# Shaping a nanobody against an anti-sigma factor antagonist

A glutamate sits beside a run of leucines, a negative charge at the edge of an oily, helical surface. It belongs to our target, an anti-sigma factor antagonist from Gammaproteobacteria.

Target sequence: MPVQVSPMDTKDQSIVVSVSGRFDYSVHKEFRNSYIDVNARSYRVDLSKAEYMDSSALGMLLLLKEHADKSSATINICHPQPMVRKVLEIANFNRFFKIS

Starting nanobody: EVQLVESGGGLVQPGGSLRLSCAASGFSFEPWIMSWVRQAPGKGLEWIGRIDHNGRTNYNPSLQSLVTISRDNSKNTLYLQMNSLRAEDTATYYCARDLFFRPHSYDYWGQGTTVTVSS

Predicted complex (target, then binder):
């Protein structure tokens, strides 16, 4: 599954959205559907298995951030591989997201 | 609640210049890529260009010598400077929030401001 979402952790009201393989427009609907009906306190985007990322994915992350901001939730981008990390760094997304 | 409001349109003579503004509200403006798009009477939409949060721009190659896009994030405002205007630049000009998808996708845009270049 290119996009997987965890059950909500009831102790901290968090979900993890995991992207495998290509993080590009092809996963747009699956990525949106992973969070759109969720009201969490924390959203973690696990990119440890994402091997590719393009500018469409940057837009998808901003839409998630807009969703999270409606409830003042935190959002973190976790464990991007070197090539994906470079895309985020070139876009200066560390200014808008915590990237670990 | 997202609003984009264009202004600064009007009548201008050929060869003239005009600066359009787009006031943004209801969302966090700074991280978003913003685009200008125009529609001449009876024609389809024509992408003019975009600007990212760092001020990096990309333009339609056919227009890039005539236009400059800028933004002021402290005022939540996007600008389009147009120079050496011609009759064919008569159009309604829209600002839009650009999702940077392929194909180009805009999730919000304004009502537009009309520019008329009278020969």
């Amino acid at each position: 599954m290119p996009v997987q979402v965890s059950p909500m952790d009831t102790k901290d009201q968090s979900i993890v959205v995991s992207v495998s393989g290509r993080f590009d427009y092809s996963v747009h609907k699956e990525f949106r559907n992973s969070y759109i009906d969720v009201n969490a306190r924390s959203y973690r985007v696990d990119l440890s298995k994402a091997e590719y990322m393009d500018s469409s994915a940057l837009g998808m992350l901003l839409l998630l951030k807009e969703h999270a901001d409606k409830s003042s939730a935190t959002i973190n981008i976790c464990h991007p591989q070197p090539m994906v990390r470079k895309v985020l760094e070139i876009a200066n997304f560390n200014r808008f997201f915590k990237i670990s | 609640e997202v609003q984009l409001v264009e202004s600064g349109g009007g009548l201008v003579q050929p060869g003239g210049s005009l600066r359009l503004s787009c006031a943004a509200s209801g969302f966090s403006f700074e991280p978003w890529i913003m685009s200008w798009v125009r529609q001449a009477p009876g024609k389809g939409l024509e992408w003019i260009g975009r600007i990212d949060h760092n001020g990096r721009t990309n333009y339609n190659p056919s227009l890039q010598s005539l236009v400059t896009i800028s933004r002021d994030n402290s005022k939540n405002t996007l600008y389009l400077q147009m120079n050496s205007l011609r009759a064919e630049d008569t159009a309604t000009y829209y600002c839009a929030r650009d999702l940077f998808f392929r194909p180009h996708s805009y999730d919000y845009w304004g009502q537009g401001t009309t520019v008329t270049v009278s020969s």

Every structure and binding effect here is computed, not measured. Numbering runs sequentially along each chain, without an antibody scheme. Each design changes one binder residue in the template, meaning the best design so far, within the loops CDR1, CDR2 or CDR3.

## Proline 31 to phenylalanine

What happens if we change proline 31 to phenylalanine in CDR1? Computed binding goes down sharply. Proline rests against target Leu62 and Phe96, whereas the new design finds no reliable placement. The larger ring may not fit, or the loop may miss proline's rigidity.

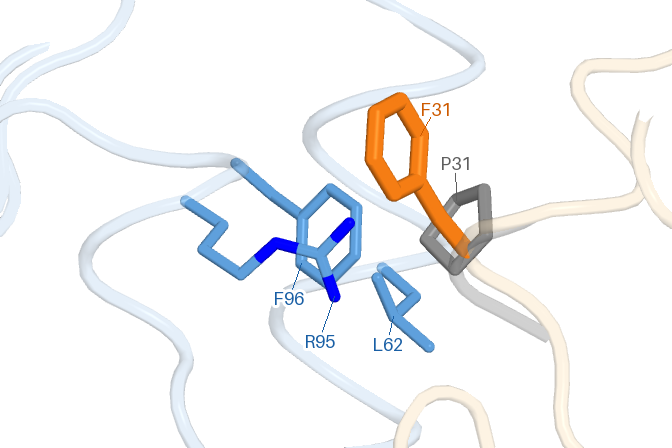
Proline 31 to phenylalanine, overlaid on the template's pose, with the old side chain gray, the new one orange, and target Leu62, Arg95 and Phe96 blue. Dashes in these pictures mark polar contacts in a single prediction; the text follows the consensus of the predictions, so the two can differ.

## Arginine 97 to glutamate

Can CDR3 take a charge reversal, arginine 97 to glutamate? This is predicted to destabilize the complex severely. Arginine forms a salt bridge with target Glu66. Glutamate would set two negative charges face to face, which may explain why no convincing complex emerges.

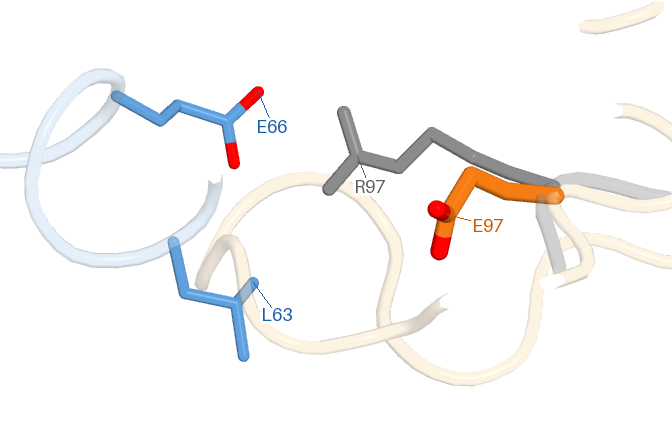
Arginine 97 to glutamate, overlaid on the template's pose near target Leu63 and Glu66.

## Tryptophan 32 to asparagine

How about tryptophan 32 to asparagine in CDR1? The change is predicted to impair binding greatly. Tryptophan's broad rings cover target Leu62 and Leu63. A small polar amide probably cannot bury those leucines, and the binder's position becomes uncertain.

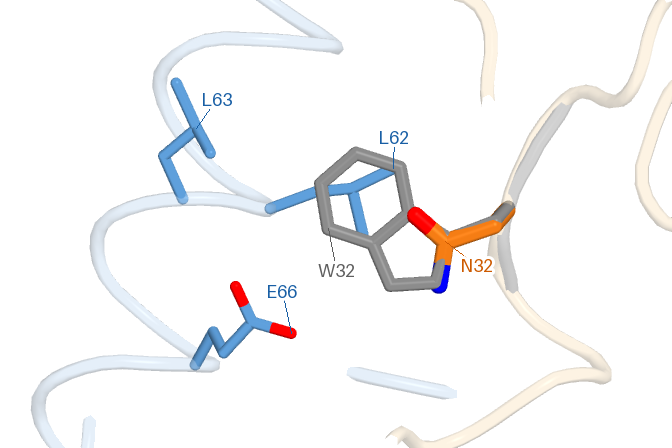
Tryptophan 32 to asparagine, overlaid on the template's pose near target Leu62, Leu63 and Glu66.

## Arginine 97 to histidine

What would you expect from arginine 97 to histidine? Computed binding drops steeply, and no dependable pose remains. Histidine is shorter and usually neutral, so it presumably shares glutamate's inability to replace the salt bridge to target Glu66.

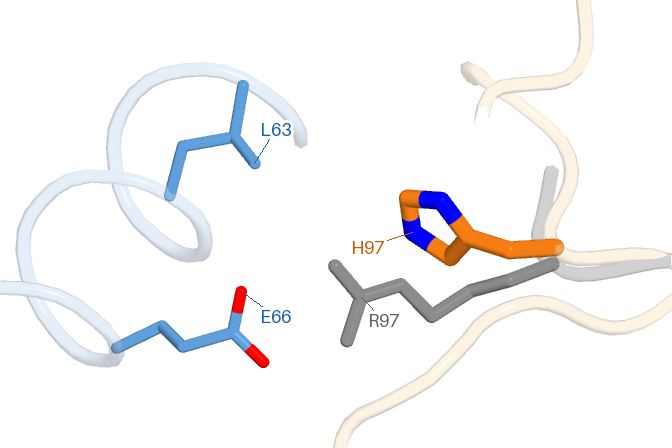
Arginine 97 to histidine, overlaid on the template's pose beside target Leu63 and Glu66.

## Phenylalanine 101 to proline

Further along CDR3, what does phenylalanine 101 to proline do? It is predicted to destabilize the complex badly. Phenylalanine nestles among target Tyr25, His28, Ser56 and Met60, while the proline design cannot be placed with confidence. Both the lost aromatic surface and a constrained backbone could contribute.

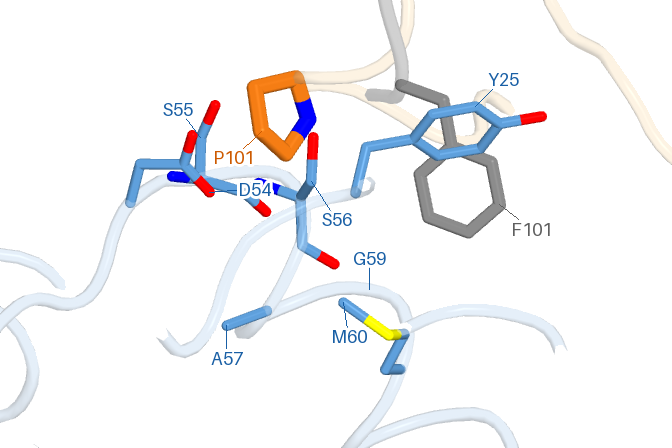
Phenylalanine 101 to proline, overlaid on the template's pose near target Tyr25, Ser56 and Met60.

## Histidine 53 to asparagine

How does CDR2 respond to histidine 53 to asparagine? Computed binding goes up substantially. Asparagine keeps histidine's hydrogen bond to the backbone of target Ala91 but gives up packing against Phe96. Next door, binder Asn54 gains a hydrogen bond to the backbone of target Ile90, suggesting that the smaller side chain lets the loop settle. This design becomes the template.

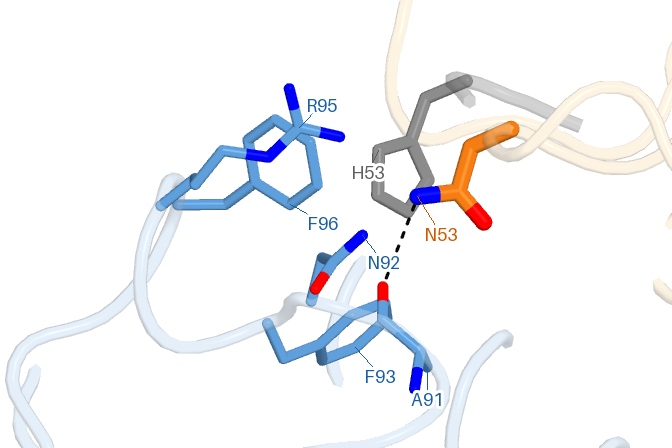
Histidine 53 to asparagine, with target Ala91, Asn92 and Phe96.

## Tryptophan 32 to arginine

With target Glu66 nearby, what comes of tryptophan 32 to arginine? Computed binding falls a long way. In this template, tryptophan lies against target Leu62, Leu63 and Glu66; arginine yields no trustworthy pose. A possible charge pair apparently cannot replace broad nonpolar packing.

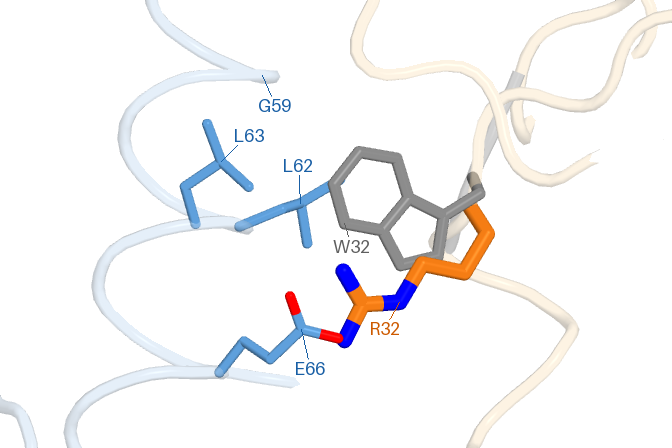
Tryptophan 32 to arginine, with target Gly59, Leu62, Leu63 and Glu66.

## Proline 31 to serine

What if we try something small, proline 31 to serine? This is predicted to impair binding severely. Proline's fit against target Leu62 and Phe96 gives way to an uncertain placement. Since small serine and large phenylalanine both fare poorly, crowding alone seems an insufficient explanation.

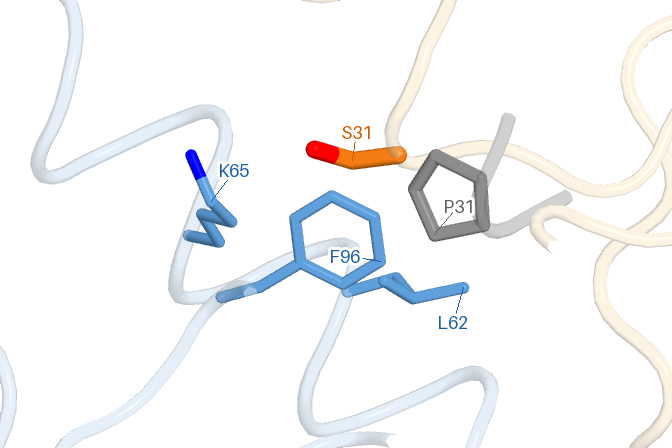
Proline 31 to serine, with target Leu62, Lys65 and Phe96.

## Glutamate 30 to phenylalanine

Can CDR1 trade a charge for a ring, glutamate 30 to phenylalanine? The trade is predicted to destabilize the complex strongly. Either side chain touches target Phe96, but only glutamate forms a salt bridge with target Arg95. Losing that pair is the likely cost.

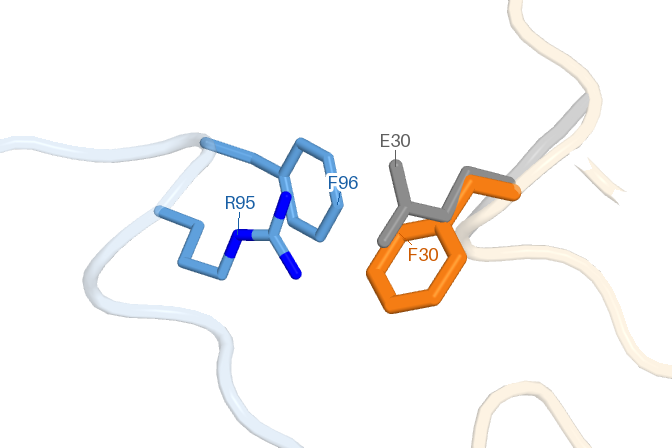
Glutamate 30 to phenylalanine, with target Arg95 and Phe96.

## Leucine 99 to tyrosine

Is there room in CDR3 for leucine 99 to tyrosine? Computed binding goes down. Tyrosine keeps leucine's contact with target Leu63 and adds Gly59, but its neighbours rearrange. Binder Phe100 leaves target Ser55 for Tyr25, His28 and Ser56, while binder Phe101 loses target Tyr25 and Ser56. The added bulk seems to disturb the loop's fit.

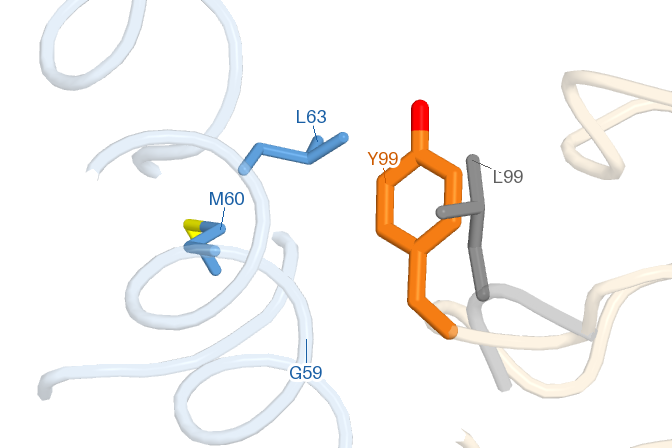
Leucine 99 to tyrosine, with target Gly59, Met60 and Leu63.

## Aspartate 107 to serine

Near the end of CDR3, does aspartate 107 to serine matter? It is predicted to impair binding heavily. Aspartate only grazes target Leu63, and serine makes no lasting contact, so the interface does not explain the loss. Aspartate might support the loop's shape.

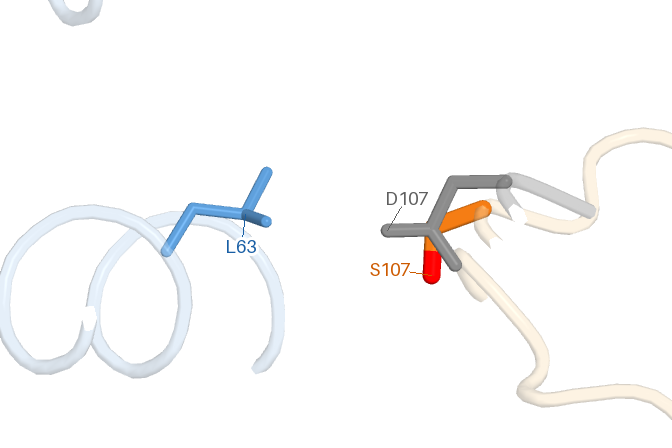
Aspartate 107 to serine, with target Leu63.

## Isoleucine 33 to valine

What follows from trimming CDR1 by one carbon, isoleucine 33 to valine? This is predicted to improve binding. Neither residue consistently touches the target, so any explanation is indirect, perhaps easier packing within the nanobody. Val33 joins Asn53 in the template.

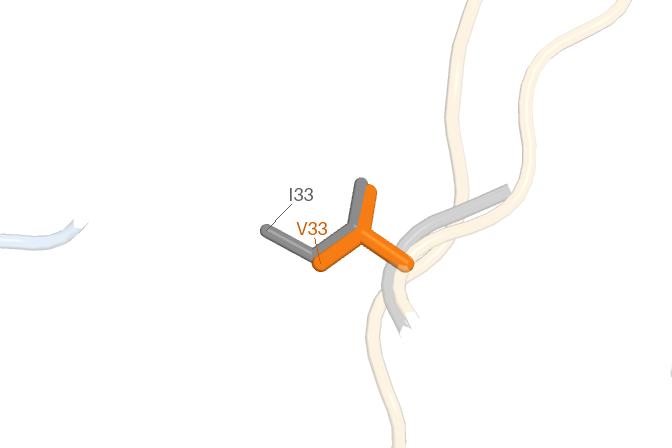
Isoleucine 33 to valine, with no target residue close enough to draw.

## Proline 31 to glutamine

How does this template handle proline 31 to glutamine? Computed binding plunges. Proline still meets target Leu62 and Phe96, whereas flexible, polar glutamine leaves the complex without a credible arrangement. Taken together, the replacements suggest a need for proline's compact, backbone-restraining ring.

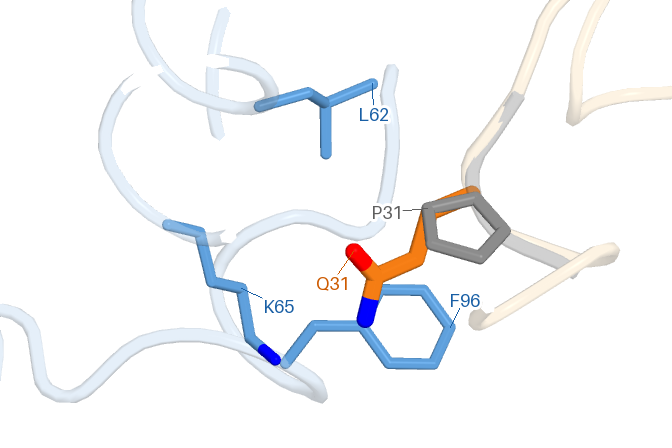
Proline 31 to glutamine, with target Leu62, Lys65 and Phe96.

## Arginine 102 to asparagine

What if CDR3 loses a charge through arginine 102 to asparagine? Computed binding stays about level. Both side chains merely brush target Tyr25, suggesting that this charge contributes little. The template keeps arginine.

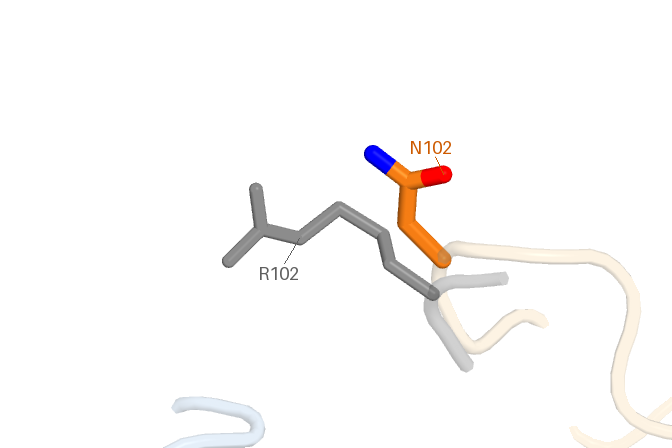
Arginine 102 to asparagine, with no target residue near enough to show.

## Leucine 99 to tyrosine, alongside Val33

With binder Val33 in place, how does leucine 99 to tyrosine fare? It is again predicted to destabilize the complex. Contact with target Leu63 survives, but binder Phe101 exchanges target Tyr25, Ser56 and Met60 for Ser55. In both templates, tyrosine appears to unseat that phenylalanine.

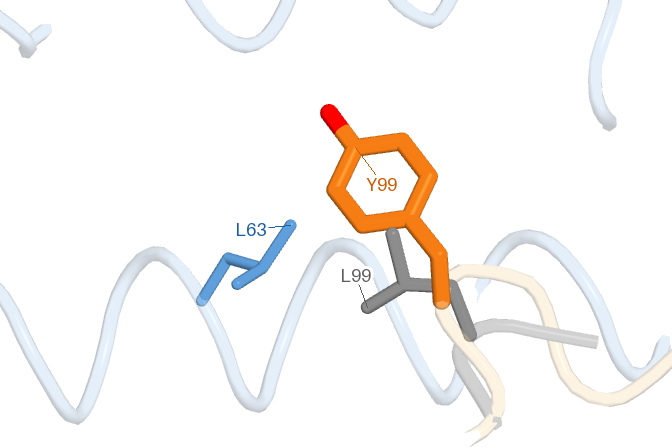
Leucine 99 to tyrosine, with target Leu63.

## Tryptophan 32 to valine

Would another nonpolar residue serve, as in tryptophan 32 to valine? Computed binding goes far down. Tryptophan spans target Leu62, Leu63 and Glu66, but the valine design has no well-defined pose. Polar, charged and small nonpolar replacements all do badly, pointing to the large, flat ring system itself.

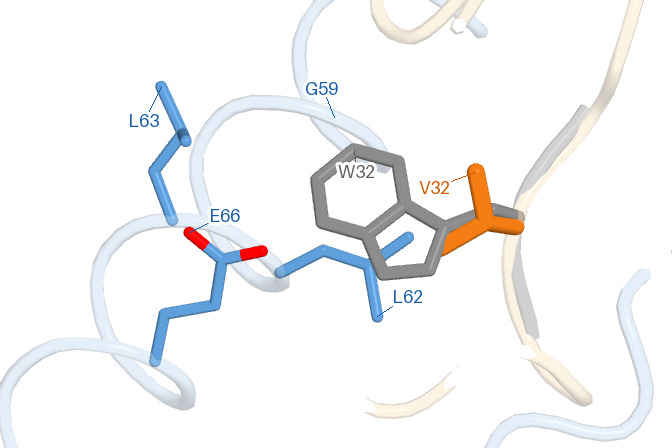
Tryptophan 32 to valine, with target Gly59, Leu62, Leu63 and Glu66.

## Phenylalanine 100 to glutamine

What happens when CDR3 swaps a ring for an amide, phenylalanine 100 to glutamine? The swap is predicted to stabilize the complex. Both residues lean on target Ser55, so the contacts do not reveal why. Glutamine may simply suit a polar neighbour better. Gln100 enters the template.

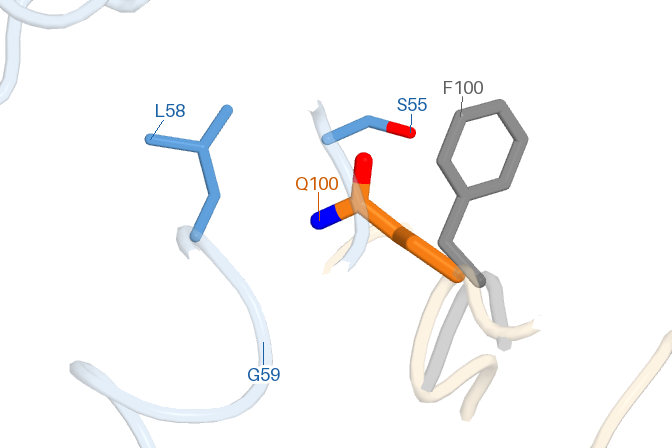
Phenylalanine 100 to glutamine, with target Ser55, Leu58 and Gly59.

## The resulting nanobody

The best design combines histidine 53 to asparagine, isoleucine 33 to valine and phenylalanine 100 to glutamine. Its computed binding is far above the starting design's, and its interface is predicted with confidence.

Final sequence: EVQLVESGGGLVQPGGSLRLSCAASGFSFEPWVMSWVRQAPGKGLEWIGRIDNNGRTNYNPSLQSLVTISRDNSKNTLYLQMNSLRAEDTATYYCARDLQFRPHSYDYWGQGTTVTVSS

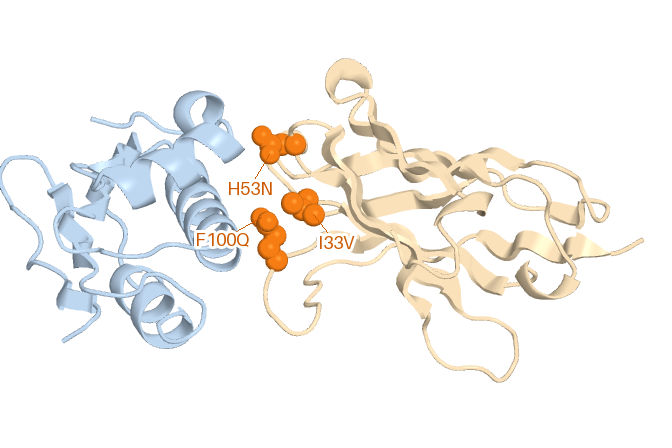
The whole final complex, with the target pale blue, the binder pale orange and the changed side chains as orange spheres.

So what does this target want? Over its nonpolar surface, the predictions favor closely fitted shapes: binder Pro31 against target Leu62 and Phe96, binder Trp32 across target Leu62 and Leu63, and binder Phe101 among target Tyr25, Ser56 and Met60. Against target Leu63, they prefer binder Leu99 to a bulkier tyrosine.

Around that core, they favor complementary charges, pairing binder Glu30 with target Arg95 and binder Arg97 with target Glu66. CDR2 supplies hydrogen bonds to the target's backbone: in the final model, binder Asn53 reaches target Ala91, while binder Asn54 and Arg56 reach target Ile90. Asn53 also regains contact with target Phe96, and Asn54 hydrogen-bonds to target Asn92.

Elsewhere in the binder, the predictions favor Val33, Gln100 and Asp107, for reasons the contacts leave open. They argue against breaking either salt bridge, replacing Pro31, shrinking Trp32 or Phe101, or assuming that another aromatic ring means a better fit.